Q: The target is a DinB-like domain-containing protein from Chloroflexota: MATAAEMRQQLAANRAAFKEALSALGGKWEQAAPDDEWTPRKVAEHAIGADVLFSTRCLEAMQSKPSEWERKPLENLDTALATLDAATAIADRAYRYVEDHDLLKMGNPVTDTYPKNVGGILQNAIDHLAEHTATLKKRA

The starting antibody Fv, numbered sequentially along each chain, is: VH: EVKLVESGGDLVKPGGSLKLSCAASGFTFSDYKMSWVRQTPDKRLEWVATISEDGNKKYYPDSVKGRFTISRDNAKNTLYLQIDSLKSEDTAIYFCARLASSGVFRYWGQGTSVTVSS VL: DIVMTQSPATLSVTPGDRVSLSCRASQTIDDDLHWYQQKSHESPRLLIKFASELASGIPSRFSGSGSGSDFTLSINSVEPEDVGVYYCQNYYFYSVTFGGGTKLEIK

Modelled complex:
């Protein structure tokens, strides 16, 4: 069973891996994807938006006021990287003080696949970043 | 050519169980999420299950959660749906469909019919 | 969950007519809206993806428009083979939602 510290560390590692995959796209930002798949831009918009959503759900479950956030189109790679940095700051505030005893606090992990608690929010955030990192690497 | 073929639909009584299968060919099965979508007699389409590429993540709407179990065998290129505690509202044609990362369903099977009647 | 509302429920037309089918989402979904056609005794067939992108092999008389929460499927000159039910669909955090469908009939 993962500790809160281990989960925080894994989430930070997964966000760093996502940033690296995003940076590596270079000129492929708007490259056409295989039929029916998301473009790199769409993957980034979804993954960054979801990262902020999980951070918000964690803050709510910890009875803290969520940061204001407005989802907006990511028109270029530089904007995407800057937006990811802003999302990282929100995530740092949301997860910094989560300890083992907090993992069972009731919360909304967005989908029924995960336990409806802080631990489930963190686990979904970890898994979701890993999934979309893998997708971005296929686009590079 | 991508091909999805469902089987296992039947006439069953309420409270019963049924296992549906979907044989996949023409693509690397383990690269794609797969879904079951049903069409009720009133022609509405209703999503009922999705499974991740490796089979480790499963997603269901609240209406079927706890009764439906999606599974896959990537070595056999086969998708499954176990339906327990069958209700009359489960009467439908069940389609197997391949789910793109974008949520698009380009490829569907022909469907298999499940009728729940006392 | 996102609710997709289609209108009208049934649309009766004459071949050659220009028609429009409506789909409304209960919240903004940007362009994550896809359209399907289902003919009698067939599986659904992808027509339009991402609100406006025509799927491969679909006749150019079909087009899609809209973004945010209000979307339209248009057929600029209906042909008898277009009879069927049309569905819109959205995908949100692994949850799939279909509209109730619009039945297209020939008078």
């Amino acid at each position: 069973m993962a500790t809160a510290a281990e989960m925080r560390q894994q989430l930070a590692a997964n966000r760093a891996a996502f940033k690296e995959a995003l940076s590596a796209l270079g000129g492929k930002w708007e490259q056409a994807a295989p039929d029916d798949e998301w473009t790199p831009r769409k993957v980034a918009e979804h993954a960054i938006g979801a990262d902020v959503l999980f951070s918000t759900r964690c803050l709510e479950a910890m009875q803290s006021k969520p940061s204001e956030w407005e989802r907006k189109p990511l028109e270029n790679l530089d904007t995407a990287l800057a937006t990811l940095d802003a999302a990282t700051a929100i995530a740092d505030r949301a997860y910094r003080y989560v300890e083992d005893h907090d993992l069972l606090k009731m919360g909304n992990p967005v989908t029924d696949t995960y336990p409806k608690n802080v631990g489930g929010i963190l686990q979904n955030a970890i898994d979701h970043l890993a999934e979309h990192t893998a997708t971005l690497k296929k686009r590079a | 050519e991508v091909k999805l073929v469902e089987s296992g639909g039947d006439l069953v009584k309420p409270g019963g169980s049924l296992k549906l299968s979907c044989a996949a060919s023409g693509f690397t099965f383990s690269d794609y999420k797969m879904s079951w979508v049903r069409q009720t007699p009133d022609k509405r389409l209703e999503w009922v299950a999705t499974i991740s590429e490796d089979g480790n993540k499963k997603y269901y709407p609240d209406s079927v959660k706890g009764r439906f179990t999606i599974s896959r065998d990537n070595a056999k290129n086969t998708l499954y749906l176990q339906i327990d505690s069958l209700k009359s509202e489960d009467t439908a044609i069940y389609f197997c469909a391949r789910l793109a990362s974008s949520g698009v369903f380009r490829y569907w099977g022909q469907g298999t019919s499940v009728t729940v009647s006392s | 969950d996102i609710v997709m509302t289609q209108s009208p429920a049934t649309l009766s037309v004459t071949p050659g007519d220009r028609v429009s089918l409506s789909c409304r989402a209960s919240q903004t979904i940007d362009d994550d809206l896809h359209w399907y056609q289902q003919k009698s005794h067939e599986s659904p067939r992808l027509l339009i993806k991402f609100a406006s992108e025509l799927a491969s092999g679909i006749p150019s008389r079909f087009s899609g428009s809209g973004s945010g929460s209000d979307f339209t499927l248009s057929i600029n000159s209906v042909e008898p083979e277009d009879v069927g039910v049309y569905y819109c669909q959205n995908y949100y955090f692994y949850s799939v939602t279909f509209g109730g469908g619009t039945k297209l009939e020939i008078k």

A: All structures and binding outcomes here are computed predictions, not measurements.

Q: What does heavy-chain Lys57Leu/Val104Leu with light-chain Asp32Ile do?

A: It is predicted to weaken binding. Salt bridges to target Asp127 (from CDR-H2 Lys57) and Lys42 (from CDR-L1 Asp32) disappear. Ile32 rests against target Trp38, while Leu104 keeps valine's contact with target Asp36. The lost charge pairs may outweigh the added packing.

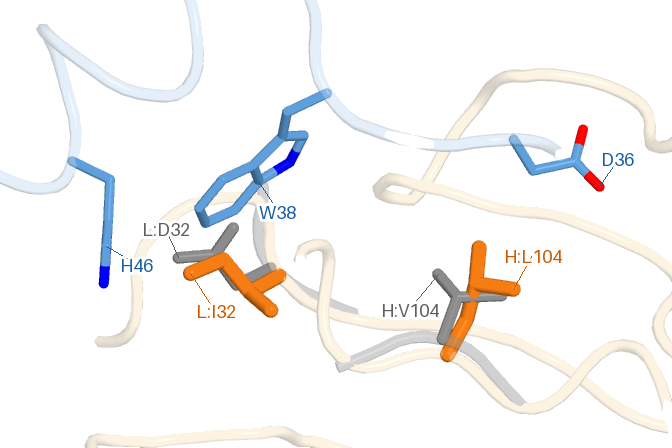
Light-chain Asp32Ile and heavy-chain Val104Leu near target Asp36, Trp38 and His46, with old side chains gray, new ones orange and target residues blue. Here and below, any dashes link polar atoms that lie close in one sampled model; the text counts only contacts that most of the models share.

Q: And heavy-chain Ser102Ala/Arg106Ser, in CDR-H3?

A: The modelled interaction gets weaker. Alanine lacks the hydroxyl that bonded to target Asp36's backbone. Ser106 hydrogen-bonds to Asp36 but cannot replace arginine's salt bridges to target Asp35 and Asp36, probably the larger loss.

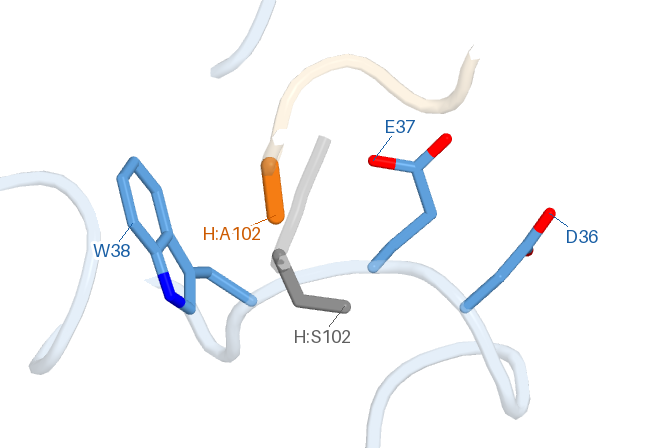
Heavy-chain Ser102Ala beside target Asp36, Glu37 and Trp38.

Q: What about heavy-chain Lys58Tyr/Arg106Tyr with light-chain Asp32Tyr?

A: This candidate is far inferior by the score. Position 58 loses its backbone hydrogen bond to target Thr113. Tyr106 lies against both target aspartates without balancing their charge, and Tyr32 trades target Lys42 for His46. Neutral rings seem poor substitutes for these salt bridges.

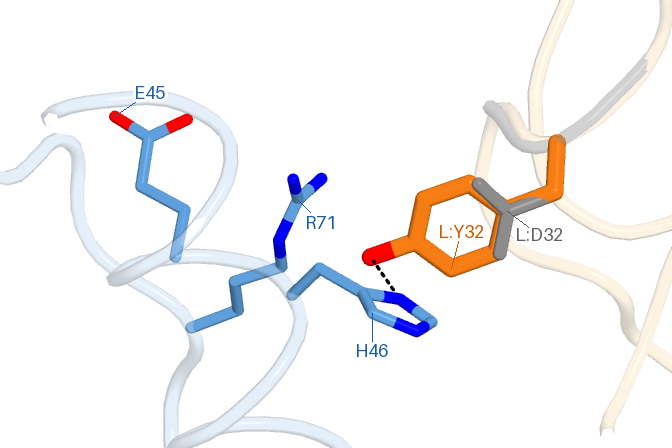
Light-chain Asp32Tyr near target Glu45, His46 and Arg71, with the old binder overlaid on the new pose.

Q: How does heavy-chain Lys57Leu/Tyr59Gln/Ser101Asp fare?

A: It is expected to enhance affinity and becomes the reference. Leu57 touches target Asp127 without lysine's salt bridge, and Gln59 adds a hydrogen bond to target Thr113. In CDR-H3, Asp101 pairs with target Lys138, plausibly offsetting the like charges of nearby Glu37 and Glu131. No edit's share is isolated.

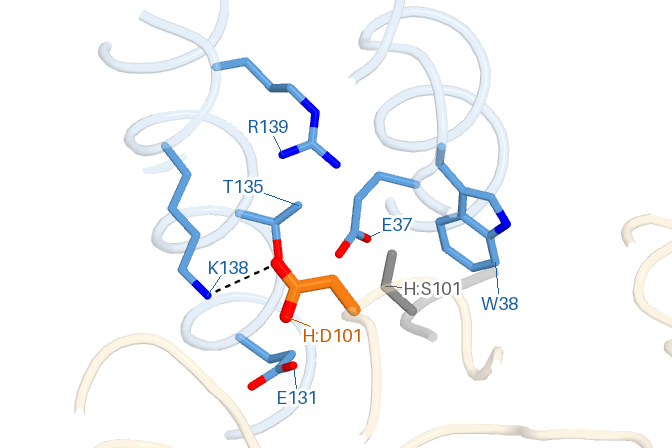
Heavy-chain Ser101Asp among target Glu37, Trp38, Glu131, Thr135, Lys138 and Arg139.

Q: What happens with light-chain Lys49His/Phe93Tyr?

A: Predicted binding weakens sharply. At framework position 49, mostly neutral histidine gives up the salt bridges to target Asp35 and Asp36, the likelier cause. In CDR-L3, Tyr93 keeps phenylalanine's contacts and adds a hydrogen bond to target Asp127's backbone.

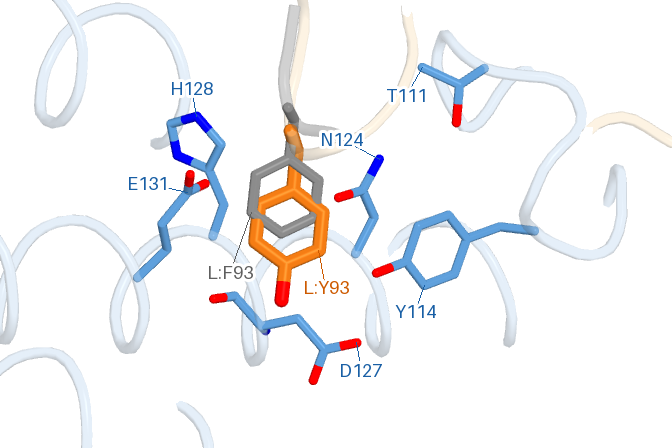
Light-chain Phe93Tyr near target Tyr114, Asp127, His128 and Glu131.

Q: And light-chain Asp31Asn/Lys49Arg/Tyr94Leu?

A: Predicted binding is about unchanged, so the reference stays. Arg49 preserves both salt bridges, Asn31 turns one with target Lys42 into a hydrogen bond, and Leu94 loses tyrosine's hold on target Glu131.

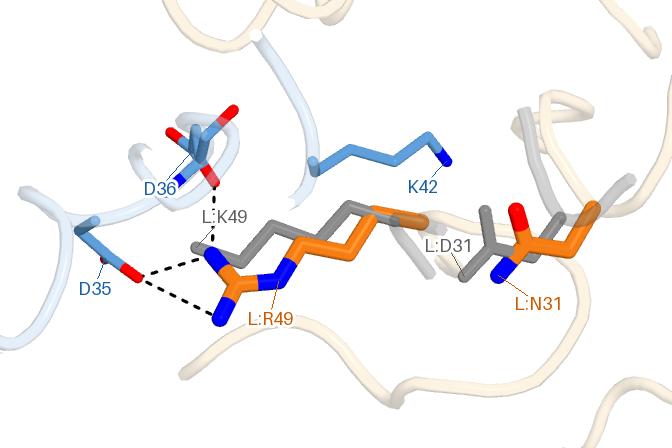
Light-chain Lys49Arg and Asp31Asn with target Asp35, Asp36 and Lys42.

Q: What of light-chain Asp30Glu/Asp31Pro?

A: The score hardly moves. Salt bridges to target Arg71 and Lys42 go, while light-chain Asp32 gains contact with target Trp38. These two CDR-L1 charges appear dispensable.

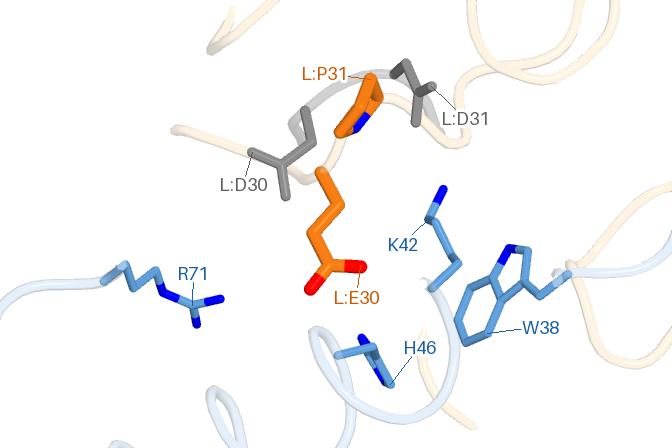
Light-chain Asp30Glu and Asp31Pro near target Trp38, Lys42, His46 and Arg71.

Q: How about light-chain Asp31Val/Phe50Tyr?

A: Affinity is expected to fall steeply. Val31 loses target Lys42, as does the unedited light-chain Asp32. In CDR-L2, Tyr50 hydrogen-bonds to target Trp38 but leaves Asp36. Since proline was tolerated at 31, the added hydroxyl may be the trouble.

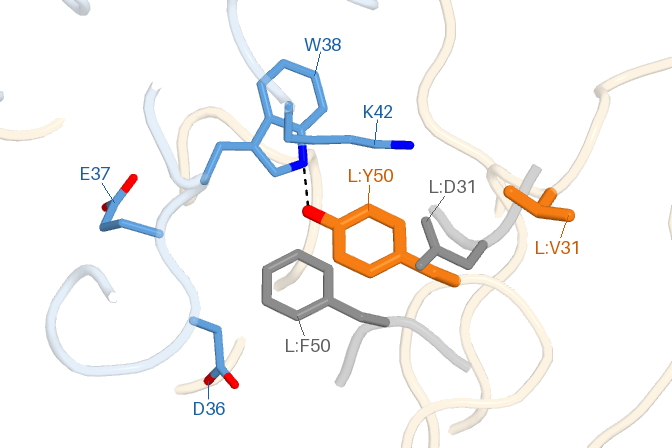
Light-chain Phe50Tyr and Asp31Val near target Asp36, Glu37, Trp38 and Lys42.

Q: What does heavy-chain Lys33Arg with light-chain Phe93Met do?

A: It is predicted to diminish binding greatly. Arg33 retains CDR-H1's salt bridge to target Glu131. Flexible Met93 shifts from target Tyr114, Asp127 and Glu131 toward hydrophobic Ala50, Leu53, Phe54 and Val110. Light-chain Asp32 again loses its bridge, but the cause remains unclear.

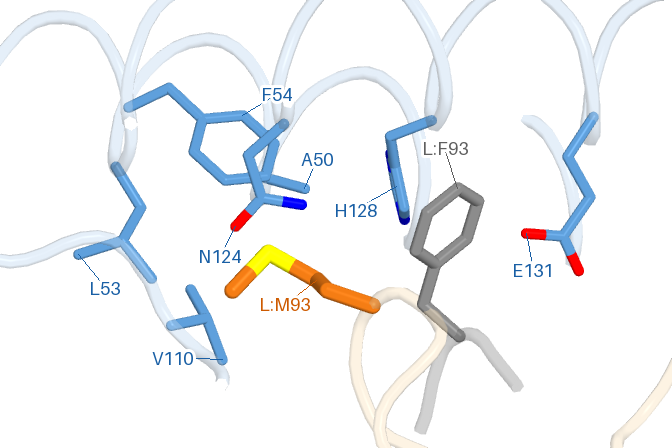
Light-chain Phe93Met near target Ala50, Leu53, Phe54, Val110 and His128.

Q: And light-chain Lys49Arg/Tyr94Leu, keeping Asp31?

A: The modelled interaction gets stronger, making this the reference. Arg49 holds both target aspartates, as lysine did. Leu94 exchanges tyrosine's hydrogen bond to target Glu131 for packing along Asp127, His128 and Glu131, suggesting that fit matters here. Asp31Asn apparently cancelled this gain earlier.

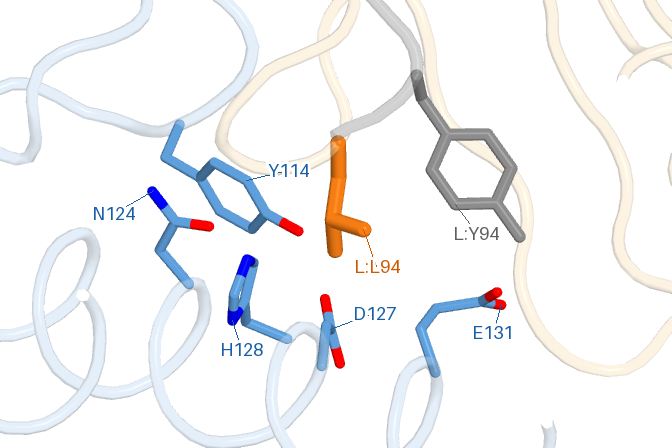
Light-chain Tyr94Leu near target Asp127, His128 and Glu131.

Q: What about light-chain Arg49Lys/Tyr92Phe?

A: It is expected to reduce affinity substantially. Lys49 keeps both salt bridges. In CDR-L3, Phe92 moves from target His46 to Val110, and heavy-chain contacts with target Thr113, Tyr114 and Glu131 are lost. That rearrangement may explain the drop.

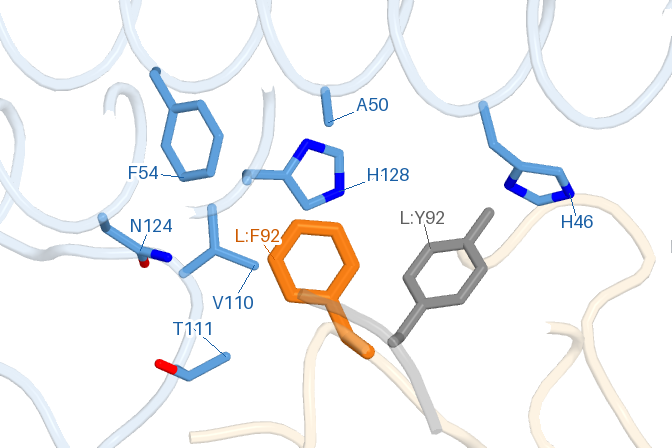
Light-chain Tyr92Phe near target His46, Phe54 and Val110.

Q: How does light-chain Asp31Asn/Tyr92Leu compare?

A: It is superior by the score and is carried forward as the reference. Asn31 hydrogen-bonds to target Lys42 in place of a salt bridge, while Leu92 leaves target His46 for Trp38, a natural hydrophobic partner. Asp31Asn did not help before, which points to leucine, though it is never tested alone.

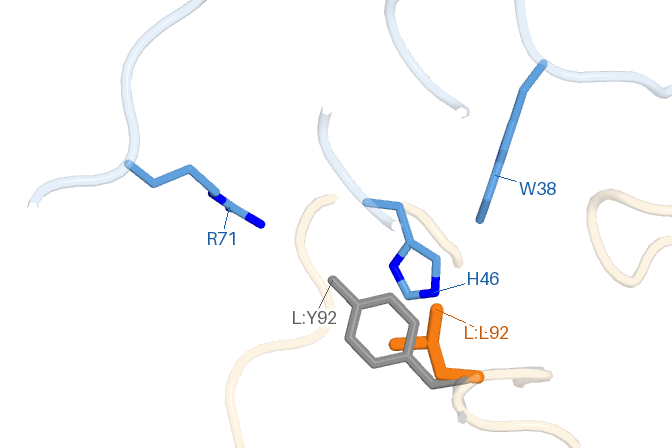
Light-chain Tyr92Leu near target Trp38, His46 and Arg71.

Q: And heavy-chain Ser102Ala/Val104Leu with light-chain Asp30Glu?

A: Expected affinity stays roughly level, and the edits are not kept. Ala102 loses the hydrogen bond to target Asp36 but keeps its backbone bond to Glu37. Leu104 still touches Asp36, and Glu30 still pairs with target Arg71. This suggests Arg106Ser drove the earlier loss alongside Ser102Ala.

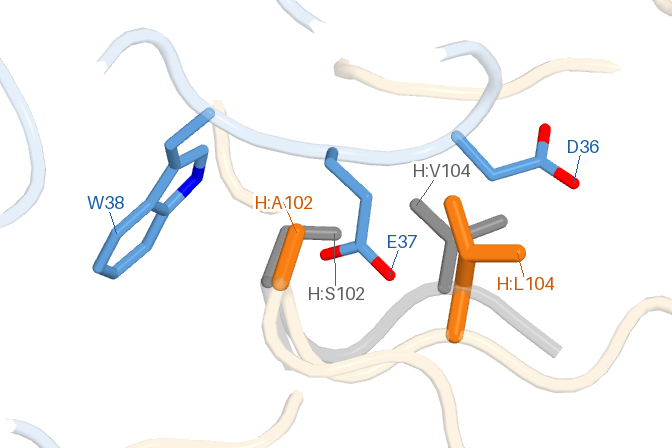
Heavy-chain Ser102Ala and Val104Leu beside target Asp36, Glu37 and Trp38.

Q: What follows from heavy-chain Arg106Leu with light-chain Arg49Asn?

A: The modelled interaction becomes much weaker. Both positions lose their salt bridges to target Asp35 and Asp36: Leu106 merely touches Asp35, and Asn49 grazes Glu37. Heavy-chain Arg98 picks up Asp35, apparently too little compensation for this acidic loop.

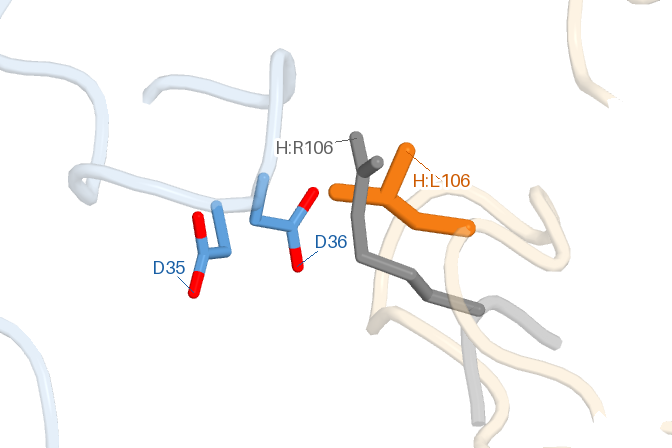
Heavy-chain Arg106Leu beside target Asp35 and Asp36.

Q: What about light-chain Leu94Gln/Ser95His?

A: The pair is predicted to diminish binding. Gln94 hydrogen-bonds to target Tyr114 and Asn124 but stops packing against His128 and Glu131, while His95 touches target Thr111 as serine did. Light-chain Leu92 also leaves target Trp38. The new bonds seemingly fail to repay the lost packing.

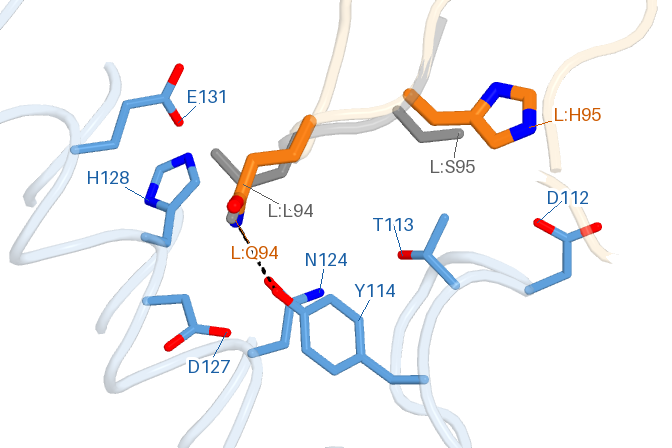
Light-chain Leu94Gln and Ser95His near target Tyr114, Asn124, Asp127, His128 and Glu131.

Q: Which design is best overall?

A: Heavy-chain Lys57Leu/Tyr59Gln/Ser101Asp with light-chain Asp31Asn/Lys49Arg/Tyr92Leu/Tyr94Leu, predicted to bind far more strongly than the start: VH: EVKLVESGGDLVKPGGSLKLSCAASGFTFSDYKMSWVRQTPDKRLEWVATISEDGNLKQYPDSVKGRFTISRDNAKNTLYLQIDSLKSEDTAIYFCARLADSGVFRYWGQGTSVTVSS VL: DIVMTQSPATLSVTPGDRVSLSCRASQTIDNDLHWYQQKSHESPRLLIRFASELASGIPSRFSGSGSGSDFTLSINSVEPEDVGVYYCQNYLFLSVTFGGGTKLEIK

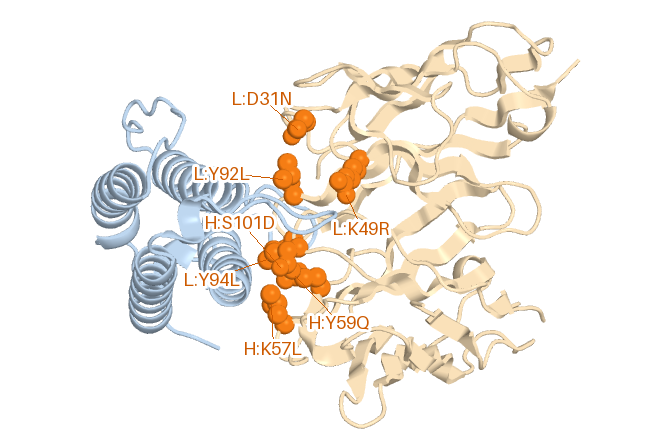
The final complex, with the target pale blue, the binder pale orange and side chains that differ from the start as orange spheres.

Q: What does this target want from a binder?

A: The predictions favor positive side chains at heavy-chain 106 and light-chain 49, facing target Asp35 and Asp36. They also favor acids at light-chain 32 for target Lys42 and heavy-chain 101 for target Lys138, plus heavy-chain Gln59 hydrogen-bonding to the Thr113–Tyr114 loop.

Hydrophobic packing completes the interface: light-chain Phe50 and Leu92 on target Trp38, light-chain Phe93 against target Ala50, Leu53 and Val110, and light-chain Leu94 and heavy-chain Leu57 along the helix bearing target Asp127. Light-chain 30 and 31 and heavy-chain 102 and 104 look more tolerant.

The predictions disfavor neutralizing heavy-chain 106 or light-chain 32 or 49, replacing either phenylalanine, and trading packing for hydrogen bonds. Because the edits come in groups, each position's role remains an inference.